Researcher: An aromatic phenylalanine sits right beside a cysteine in a loop of our target, rubredoxin from Syntrophus aciditrophicus. The binder is a nanobody, numbered sequentially rather than by an antibody scheme.

The target sequence is: MNPGREGKMEKYKCSVCFYVYDPERGDPKSGIPPGTAFEDLPDNWTCPMCRSAKSKFSPSKPRHFSHPPGS

The starting design is: QVQLVESGGGLVQAGGSLRLSCAVSGRLSSNYDYGWFRQAPGKEREFVATIKQRDGTTLYADSVKGRFTISRDTAKNMVFLQMNSLKIEDTALYYCAVEDYEEDYYGYYYPLGLYWGQGTQVTVSS

Computed backbone of the complex, before any changes:
């Protein structure tokens, strides 16, 4: 991924709990403003819900309509 | 749709035990995780415990480790929270939750739904 963020900013899901990092919302309580890509979070950032490490997160995508039902 | 109903809350003395139950109905995919959360008066809802369907992995909030145990009965679509050595600060409305999702080849997470129960009250007295 280019450092310029020329594509969409992905949401990231904590693999441990139910928290989803949404770049559009950021994490203001931890000093992370809206518009911050997950990749730009500090290495020591932790999940606000369960405090799991950044490495416990995986990319999350919205469900697409590109697959027909039942295929 | 998916519905969750908690039970087992009540009044208990400090040092005592309670077992919460959550009955889950409706259709889930093959990928879902259960959780317990709680909300005390004047505080934000906080994470208590989760159990992953895929491998049974559990995680607990630091404040409850060693005292609380999450478990499930897949055949009955139930999830439980065994609470031992209860403290006054454990007083809260306890919520059961289930998160349904899909995961692709590349490990991408696709949310299908996040469902909450109405909560069951736990009150710990001295």
């Amino acid at each position: 991924m280019n450092p310029g963020r020329e594509g969409k900013m992905e949401k990231y899901k904590c693999s441990v709990c139910f928290y989803v990092y949404d770049p559009e919302r950021g994490d203001p309580k931890s000093g992370i403003p809206p518009g911050t890509a997950f990749e730009d979070l500090p290495d020591n950032w932790t999940c606000p819900m369960c405090r799991s490490a950044k490495s416990k997160f995986s990319p999350s995508k919205p469900r697409h309509f590109s697959h027909p039902p039942g295929s | 749709q998916v519905q969750l109903v908690e039970s087992g809350g009540g009044l208990v003395q400090a040092g005592g035990s309670l077992r919460l139950s959550c009955a889950v109905s409706g259709r889930l995919s093959s990928n879902y995780d259960y959780g317990w959360f709680r909300q005390a008066p004047g505080k934000e809802r906080e994470f208590v415990a989760t159990i992953k369907q895929r491998d049974g992995t559990t995680l607990y909030a630091d404040s409850v480790k060693g005292r609380f145990t999450i478990s499930r009965d897949t055949a009955k679509n139930m999830v439980f929270l065994q609470m031992n050595s209860l403290k006054i600060e454990d007083t809260a409305l306890y919520y059961c939750a289930v998160e349904d999702y899909e995961e692709d080849y590349y490990g991408y997470y696709y949310p299908l739904g996040l469902y909450w129960g109405q909560g069951t009250q736990v009150t710990v007295s001295s």

How do they meet?

Modeller: That phenylalanine, target F18, lies against binder F37, A97, E99 and L114. The binder's CDR2 meets target S15 to C17, and its CDR3 follows target P59 to R63. All structures and binding outcomes here are predictions, and nothing is measured.

Researcher: Take Y to V at position 108 and P to R at position 111, both in CDR3. Y108 rests on target P59 and K61, while P111 grazes target S60 and K61. Does binding get worse or better?

Modeller: Better, most likely, so this becomes the parent sequence. V108 keeps the tyrosine's partners, and R111 hydrogen-bonds to the backbone of target F18. Either mutation could be responsible.

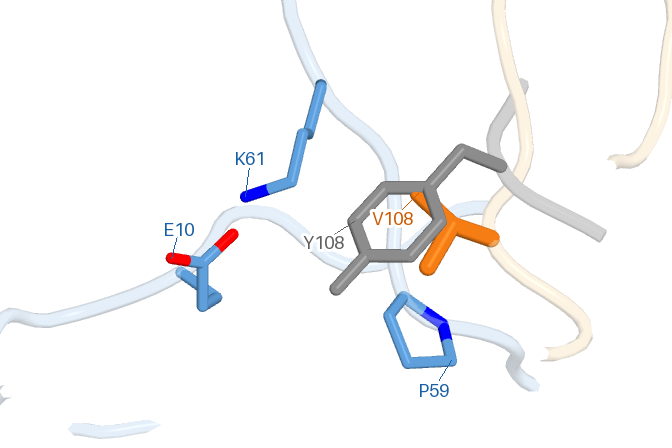
Y to V at position 108 near target E10, P59 and K61, with the old side chain gray, the new one orange and target residues blue. In every panel, a dashed line is a polar contact in that particular model; some don't hold up in repeat predictions, and the text doesn't count them.

Researcher: Next come L to A at position 59 in CDR2 and R to P at position 111. L59 leans on target V16 and C50, and R111 has that backbone bond. Is binding preserved?

Modeller: Preserved and improved in the prediction, and both mutations carry forward. A59 only brushes target V16, P111 skims target S60, K61 and R63, and binder T50 settles against target C17. The arginine's bond seems dispensable, though the mutations' effects can't be separated.

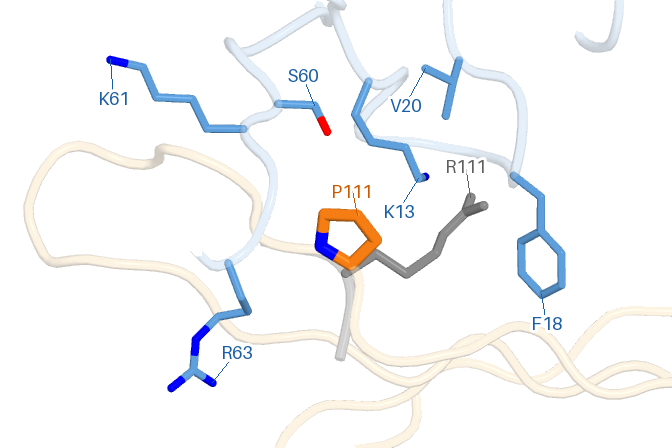
R to P at position 111, with target F18, S60, K61 and R63.

Researcher: Characterise the effect of E to Y at position 103, a CDR3 residue with no steady target contact.

Modeller: Favourable: predicted binding improves, and Y103 joins the parent sequence. It lightly touches target S15 and S58. The ring may cover the edge of the site better than a charged group, but such faint contacts explain little.

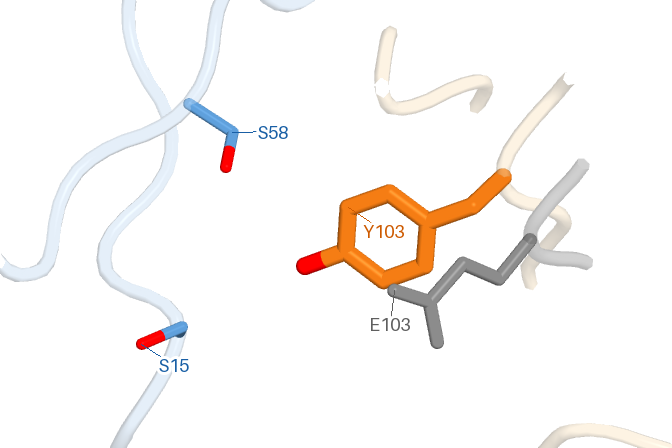
E to Y at position 103, with target S15 and S58.

Researcher: Consider V to Y at position 108 alone, where valine lies against target P59 and K61. Is it correct that this variant outperforms the parent sequence?

Modeller: Incorrect; it is predicted to underperform, so valine stays. Tyrosine has the same partners, so contacts don't explain the difference. Perhaps a compact, branched side chain better suits this stretch of CDR3.

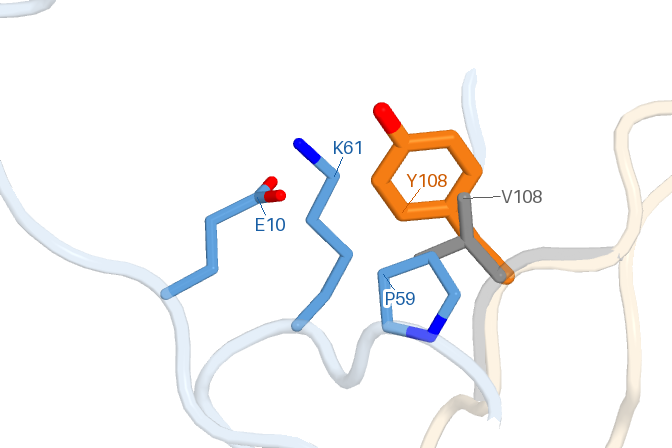
V to Y at position 108, with target E10, P59 and K61.

Researcher: What consequence does G to L at position 107 have? This CDR3 glycine just reaches target S58 and P59.

Modeller: Predicted binding becomes much weaker, and we keep glycine. Leucine makes the same faint contacts. Binder D62 gains a salt bridge to target R51, while binder A97 loses target F18. The loop may need a backbone shape that glycine adopts easily.

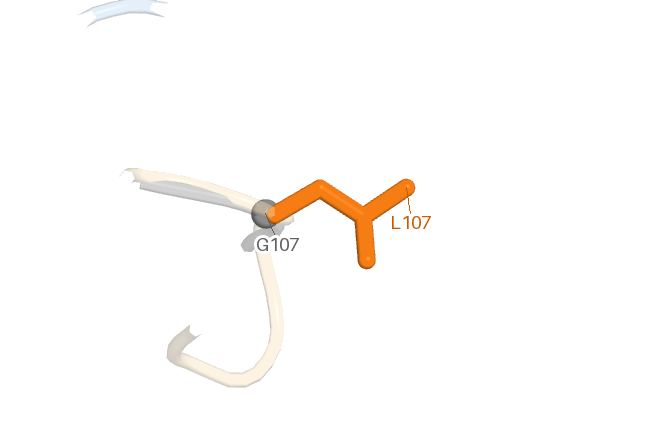
G to L at position 107, with no target residue close enough to be drawn.

Researcher: Y109 in CDR3 lies against target K13 and S60, and its backbone hydrogen-bonds to the backbones of target P59 and K61. Would Y to Q at position 109 hurt the binder's grip?

Modeller: Yes, it is expected to weaken binding greatly, so tyrosine stays. Glutamine merely grazes target K61, and a new bond from binder T50 to the target V16 backbone doesn't compensate. The ring probably holds the backbone in place for pairing.

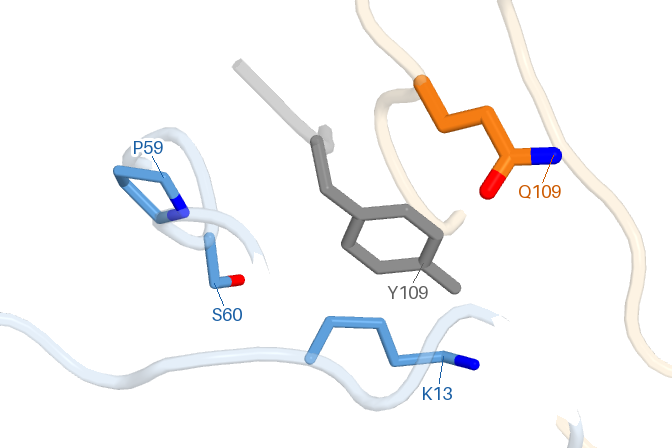
Y to Q at position 109, with target K13, P59 and S60.

Researcher: Now combine E to F at position 99, P to I at position 111 and L to G at position 114, all in CDR3. E99 forms a salt bridge with target K13, E99 and L114 both touch target F18, and P111 skims target S60, K61 and R63. Worse or better?

Modeller: Far worse, most likely, and none is kept. The variant has no reliable predicted placement on the target. Removing a charge pair while stripping cover from F18 is a plausible cause, but no single mutation can be blamed.

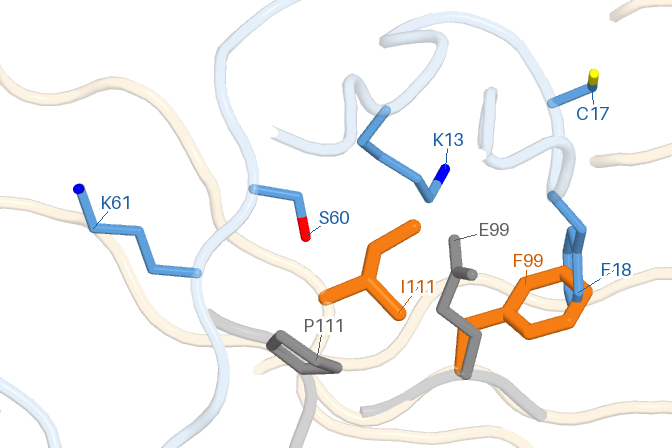
P to I at position 111 and E to F at position 99, overlaid on the parent sequence's pose, with target K13, F18, S60 and K61.

Researcher: L112 in CDR3 rests against target R63. Is binding preserved with L to Y at position 112?

Modeller: Yes, essentially preserved in the prediction, and the parent sequence stands. Y112 still meets R63 and adds a hydrogen bond to it through the binder's backbone, while binder A97 loses target F18. There seems to be room for a ring, without clear benefit.

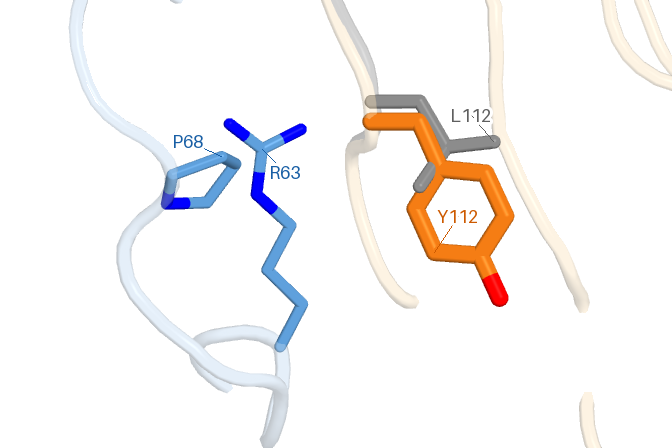
L to Y at position 112, with target R63 and P68.

Researcher: Characterise G to H at position 35, in CDR1, where glycine makes only glancing contact with target F18.

Modeller: Strongly unfavourable: predicted binding suffers, so glycine remains. Histidine presses against F18, binder A97 loses its contact there, and binder D62 pairs with target R51. Glycine probably leaves a space for the target's ring that histidine crowds.

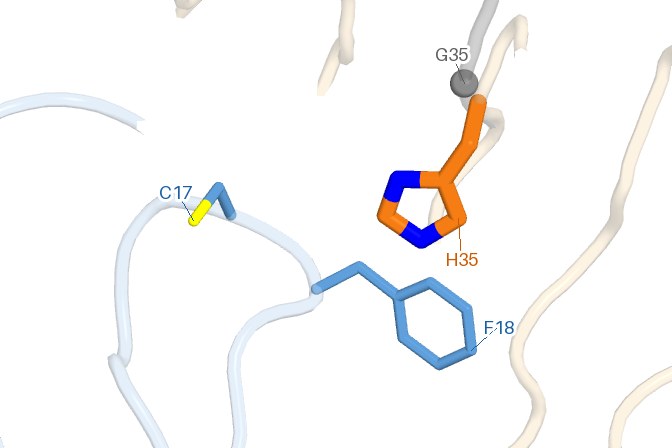
G to H at position 35, with target C17 and F18.

Researcher: Take S to L at position 29 with V to Y at position 108. S29 in CDR1 has no lasting target contact, and V108 sits on target P59 and K61. Does this variant outperform the parent sequence?

Modeller: No, it is predicted to underperform and is dropped. L29 stays clear of the target, and Y108 keeps the valine's partners. This resembles the result for Y108 alone, with no sign of rescue by leucine.

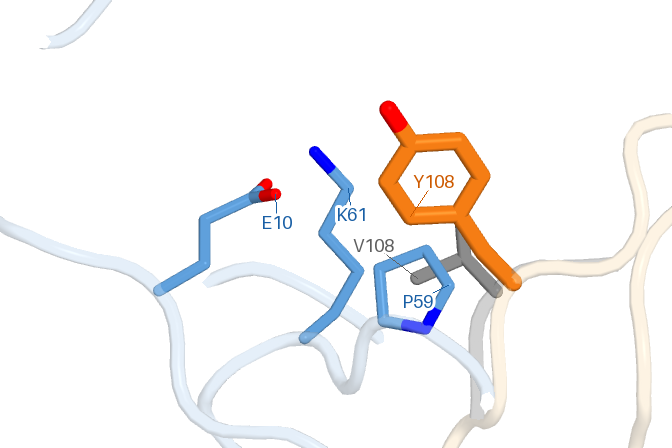
V to Y at position 108, with target E10, P59 and K61.

Researcher: What follows from L to K at position 114, where leucine lies against target F18?

Modeller: Very little; predicted binding is about unchanged, and we keep leucine. Lysine only brushes F18. Close hydrophobic contact here therefore seems optional, perhaps because the lysine's charged tip can reach water.

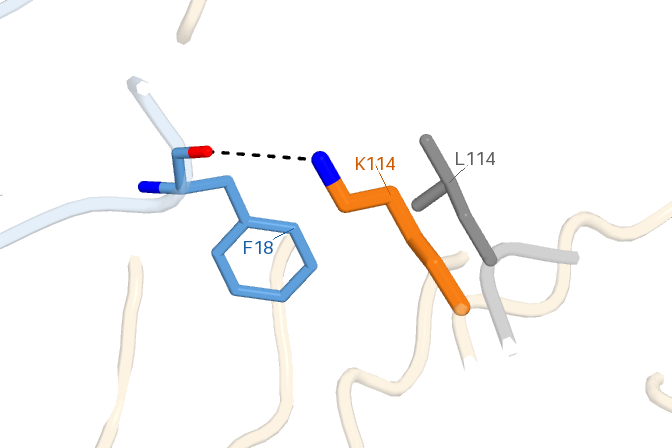
L to K at position 114, with target F18.

Researcher: Another variant has Y to F at position 103, Y to D at position 110 and P to L at position 111. Y103 grazes target S15 and S58, Y110 rests on target K61, and P111 skims target S60, K61 and R63. Would these CDR3 mutations hurt the grip?

Modeller: Yes, predicted binding weakens sharply, and all are discarded. The binder shifts, and F103 and L111 make no steady contact. D110 still meets target K61, binder D104 gains a salt bridge to it, and binder V108 reaches target S60. The loop may be rearranging, though the responsible mutation is unclear.

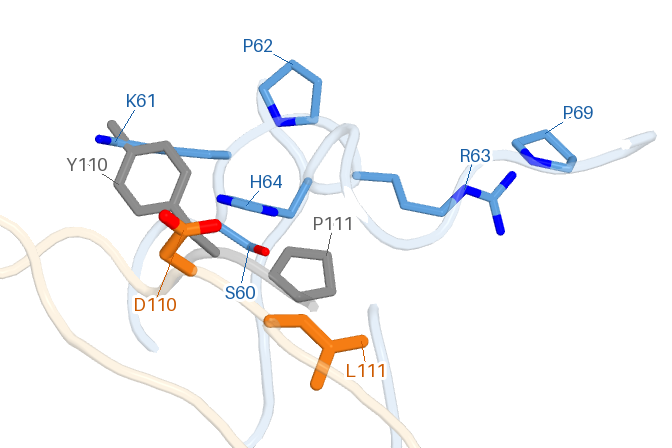
Y to D at position 110 and P to L at position 111, with target S60, K61, P62 and R63.

Researcher: What about Y to L at position 34 with Y to D at position 109? Y34 in CDR1 brushes target F18, while Y109 meets target K13 and S60 and pairs backbones with target P59 and K61. Worse or better?

Modeller: Much worse, most likely, so neither is adopted. No dependable bound arrangement emerges. Losing the ring at 109 could suffice, as glutamine suggests, but L34 may contribute.

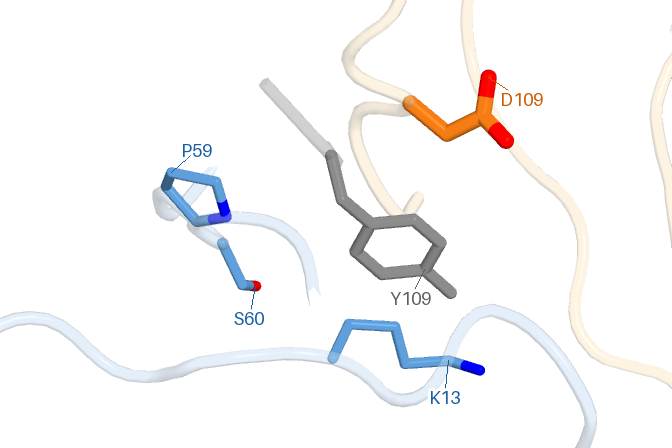
Y to D at position 109, overlaid on the parent sequence's pose, with target K13, P59 and S60.

Researcher: Now T to N at position 50, D to E at position 100 and L to F at position 112. T50 in CDR2 touches target C17 and F18. In CDR3, D100 has no steady partner and L112 meets target R63. Is binding preserved?

Modeller: Preserved and improved, by prediction, making this the parent sequence. N50 keeps the threonine's contacts and hydrogen-bonds to the target V16 backbone. E100 has no steady partner either, F112 lies against R63, and binder A97 loses its close contact with F18. An amide suits an exposed backbone, but the gain belongs to the set.

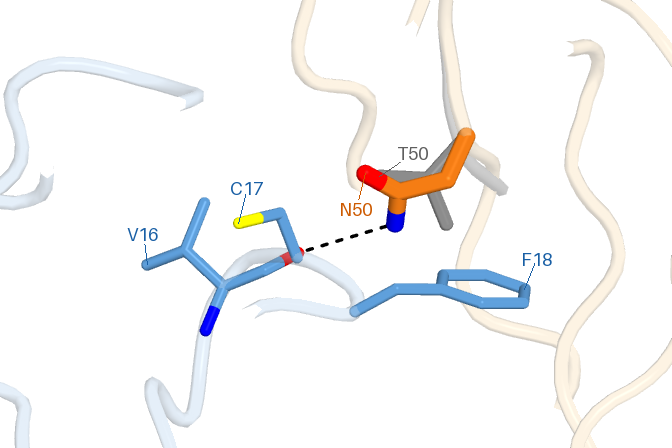
T to N at position 50, with target V16, C17 and F18.

Researcher: Characterise N to W at position 50 with A to S at position 97. N50 bonds to target V16 and touches C17 and F18, while A97 in CDR3 now just grazes F18.

Modeller: Unfavourable: modelled binding suffers, and the parent sequence stands. W50 touches C17 and F18 without the bond, and S97 has no steady contact. The binder shifts: its E99 leaves target K13 and F18 for a salt bridge with target R63, which now meets binder P111 instead of F112. Tryptophan's bulk may force this, though serine could contribute.

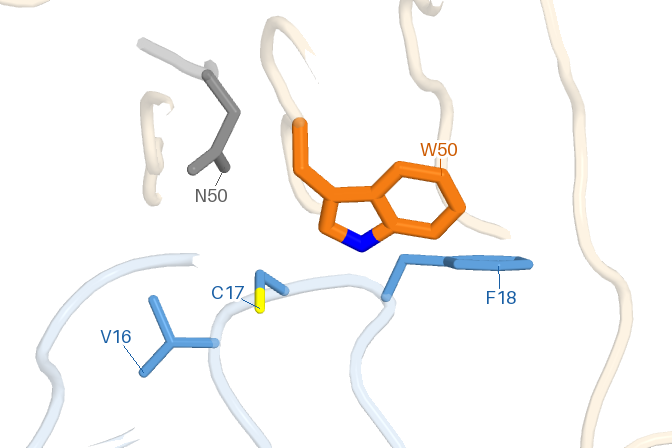
N to W at position 50, with target V16, C17 and F18.

Researcher: Pair A to S at position 97 with Y to F at position 109. A97 grazes target F18, and Y109 has its contacts with target K13 and P59 to K61. Does this variant outperform the parent sequence?

Modeller: No, it is expected to underperform, so neither mutation stays. Both residues keep their contacts, including the backbone pairing, which leaves the loss unexplained. Either the missing hydroxyl at 109 or the added one near F18 might matter.

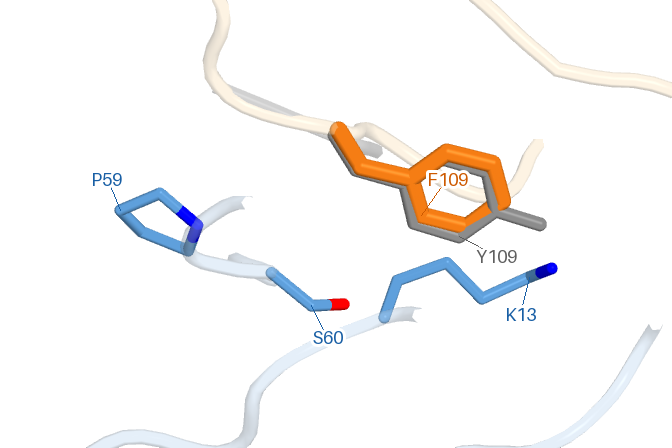
Y to F at position 109, with target K13, P59 and S60.

Researcher: What consequence does Y to H at position 109 have alone, with tyrosine making those same contacts?

Modeller: Essentially none; predicted binding is unchanged, and tyrosine is retained. Histidine keeps the packing and backbone pairing, and adds a hydrogen bond to target S60. Given the other variants here, a flat ring, perhaps one with a polar group, seems to be what matters.

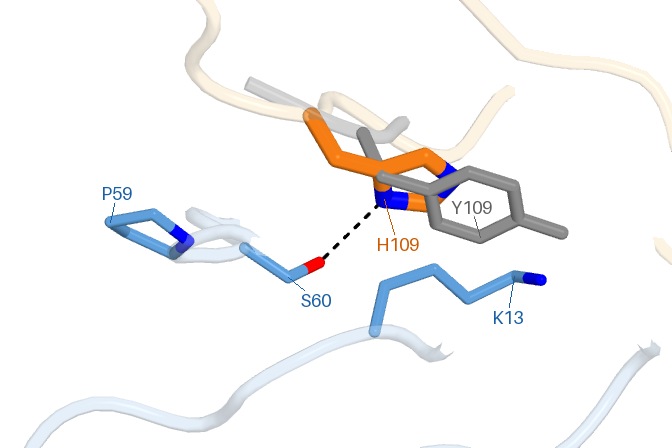
Y to H at position 109, with target K13, P59 and S60.

Researcher: Would N to D at position 50 with Y to R at position 110 hurt the grip? N50 bonds to target V16 beside C17 and F18, and Y110 rests on target K61.

Modeller: Yes, predicted binding falls greatly, with no trustworthy docked structure, and neither is kept. Aspartate lacks the amide's hydrogen-bond donor, and arginine brings positive charge near a lysine. Either could be the cause.

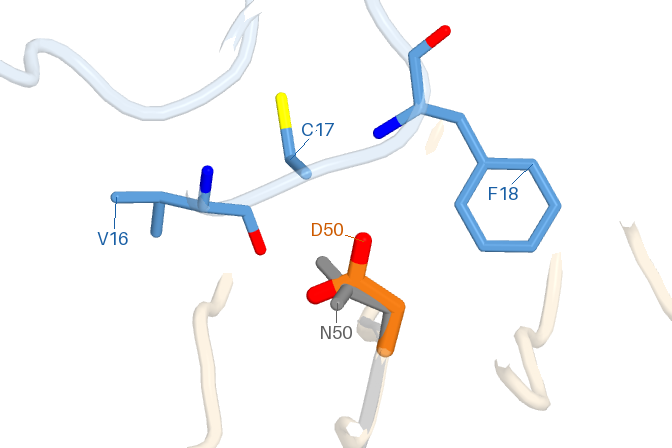
N to D at position 50, overlaid on the parent sequence's pose, with target V16, C17 and F18.

Researcher: Which design is best overall?

Modeller: The one that adds N50, E100 and F112 to the earlier A59, Y103 and V108. It is predicted to bind far better than the start, with a confidently modelled interface.

Its sequence is: QVQLVESGGGLVQAGGSLRLSCAVSGRLSSNYDYGWFRQAPGKEREFVANIKQRDGTTAYADSVKGRFTISRDTAKNMVFLQMNSLKIEDTALYYCAVEEYEYDYYGVYYPFGLYWGQGTQVTVSS

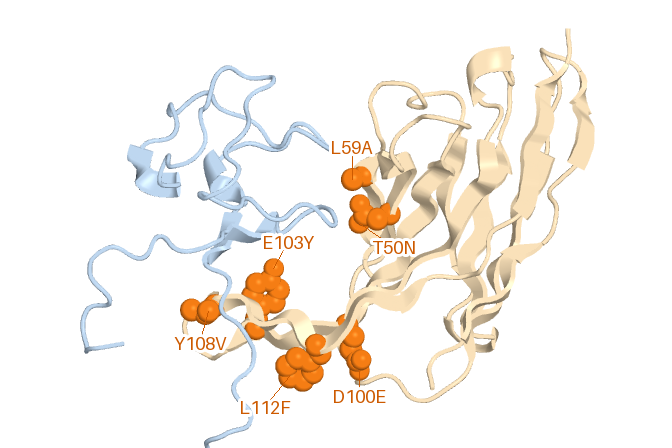
The whole final complex, with the target pale blue, the binder pale orange and side chains that differ from the start as orange spheres.

Researcher: What does this target want from a binder?

Modeller: Around target F18, the predictions favour hydrophobic cover with room for the ring. Binder F37 and L114 provide the cover, although 114 tolerates lysine, and G35 appears to leave the space. Binder F47 covers target C17 and M49, while N50 and K52 hydrogen-bond to the backbone of target V16 and S15. The binder's acidic E99 and D62 pair with target K13 and R51.

Along target P59 to R63, they favour backbone pairing supported by tyrosine or histidine at binder position 109, with glycine at 107 and compact valine at 108. Binder Y110 lies against target K61, and leucine or an aromatic ring at 112 suits target R63. Tyrosine is preferred to glutamate at 103.

They argue against bulk at binder positions 35, 107 and 108, and against losing the ring at 109. Tryptophan or aspartate at 50, serine at 97, a charge at 110 and removal of the acid at 99 are also suspect, though each appears only alongside other mutations.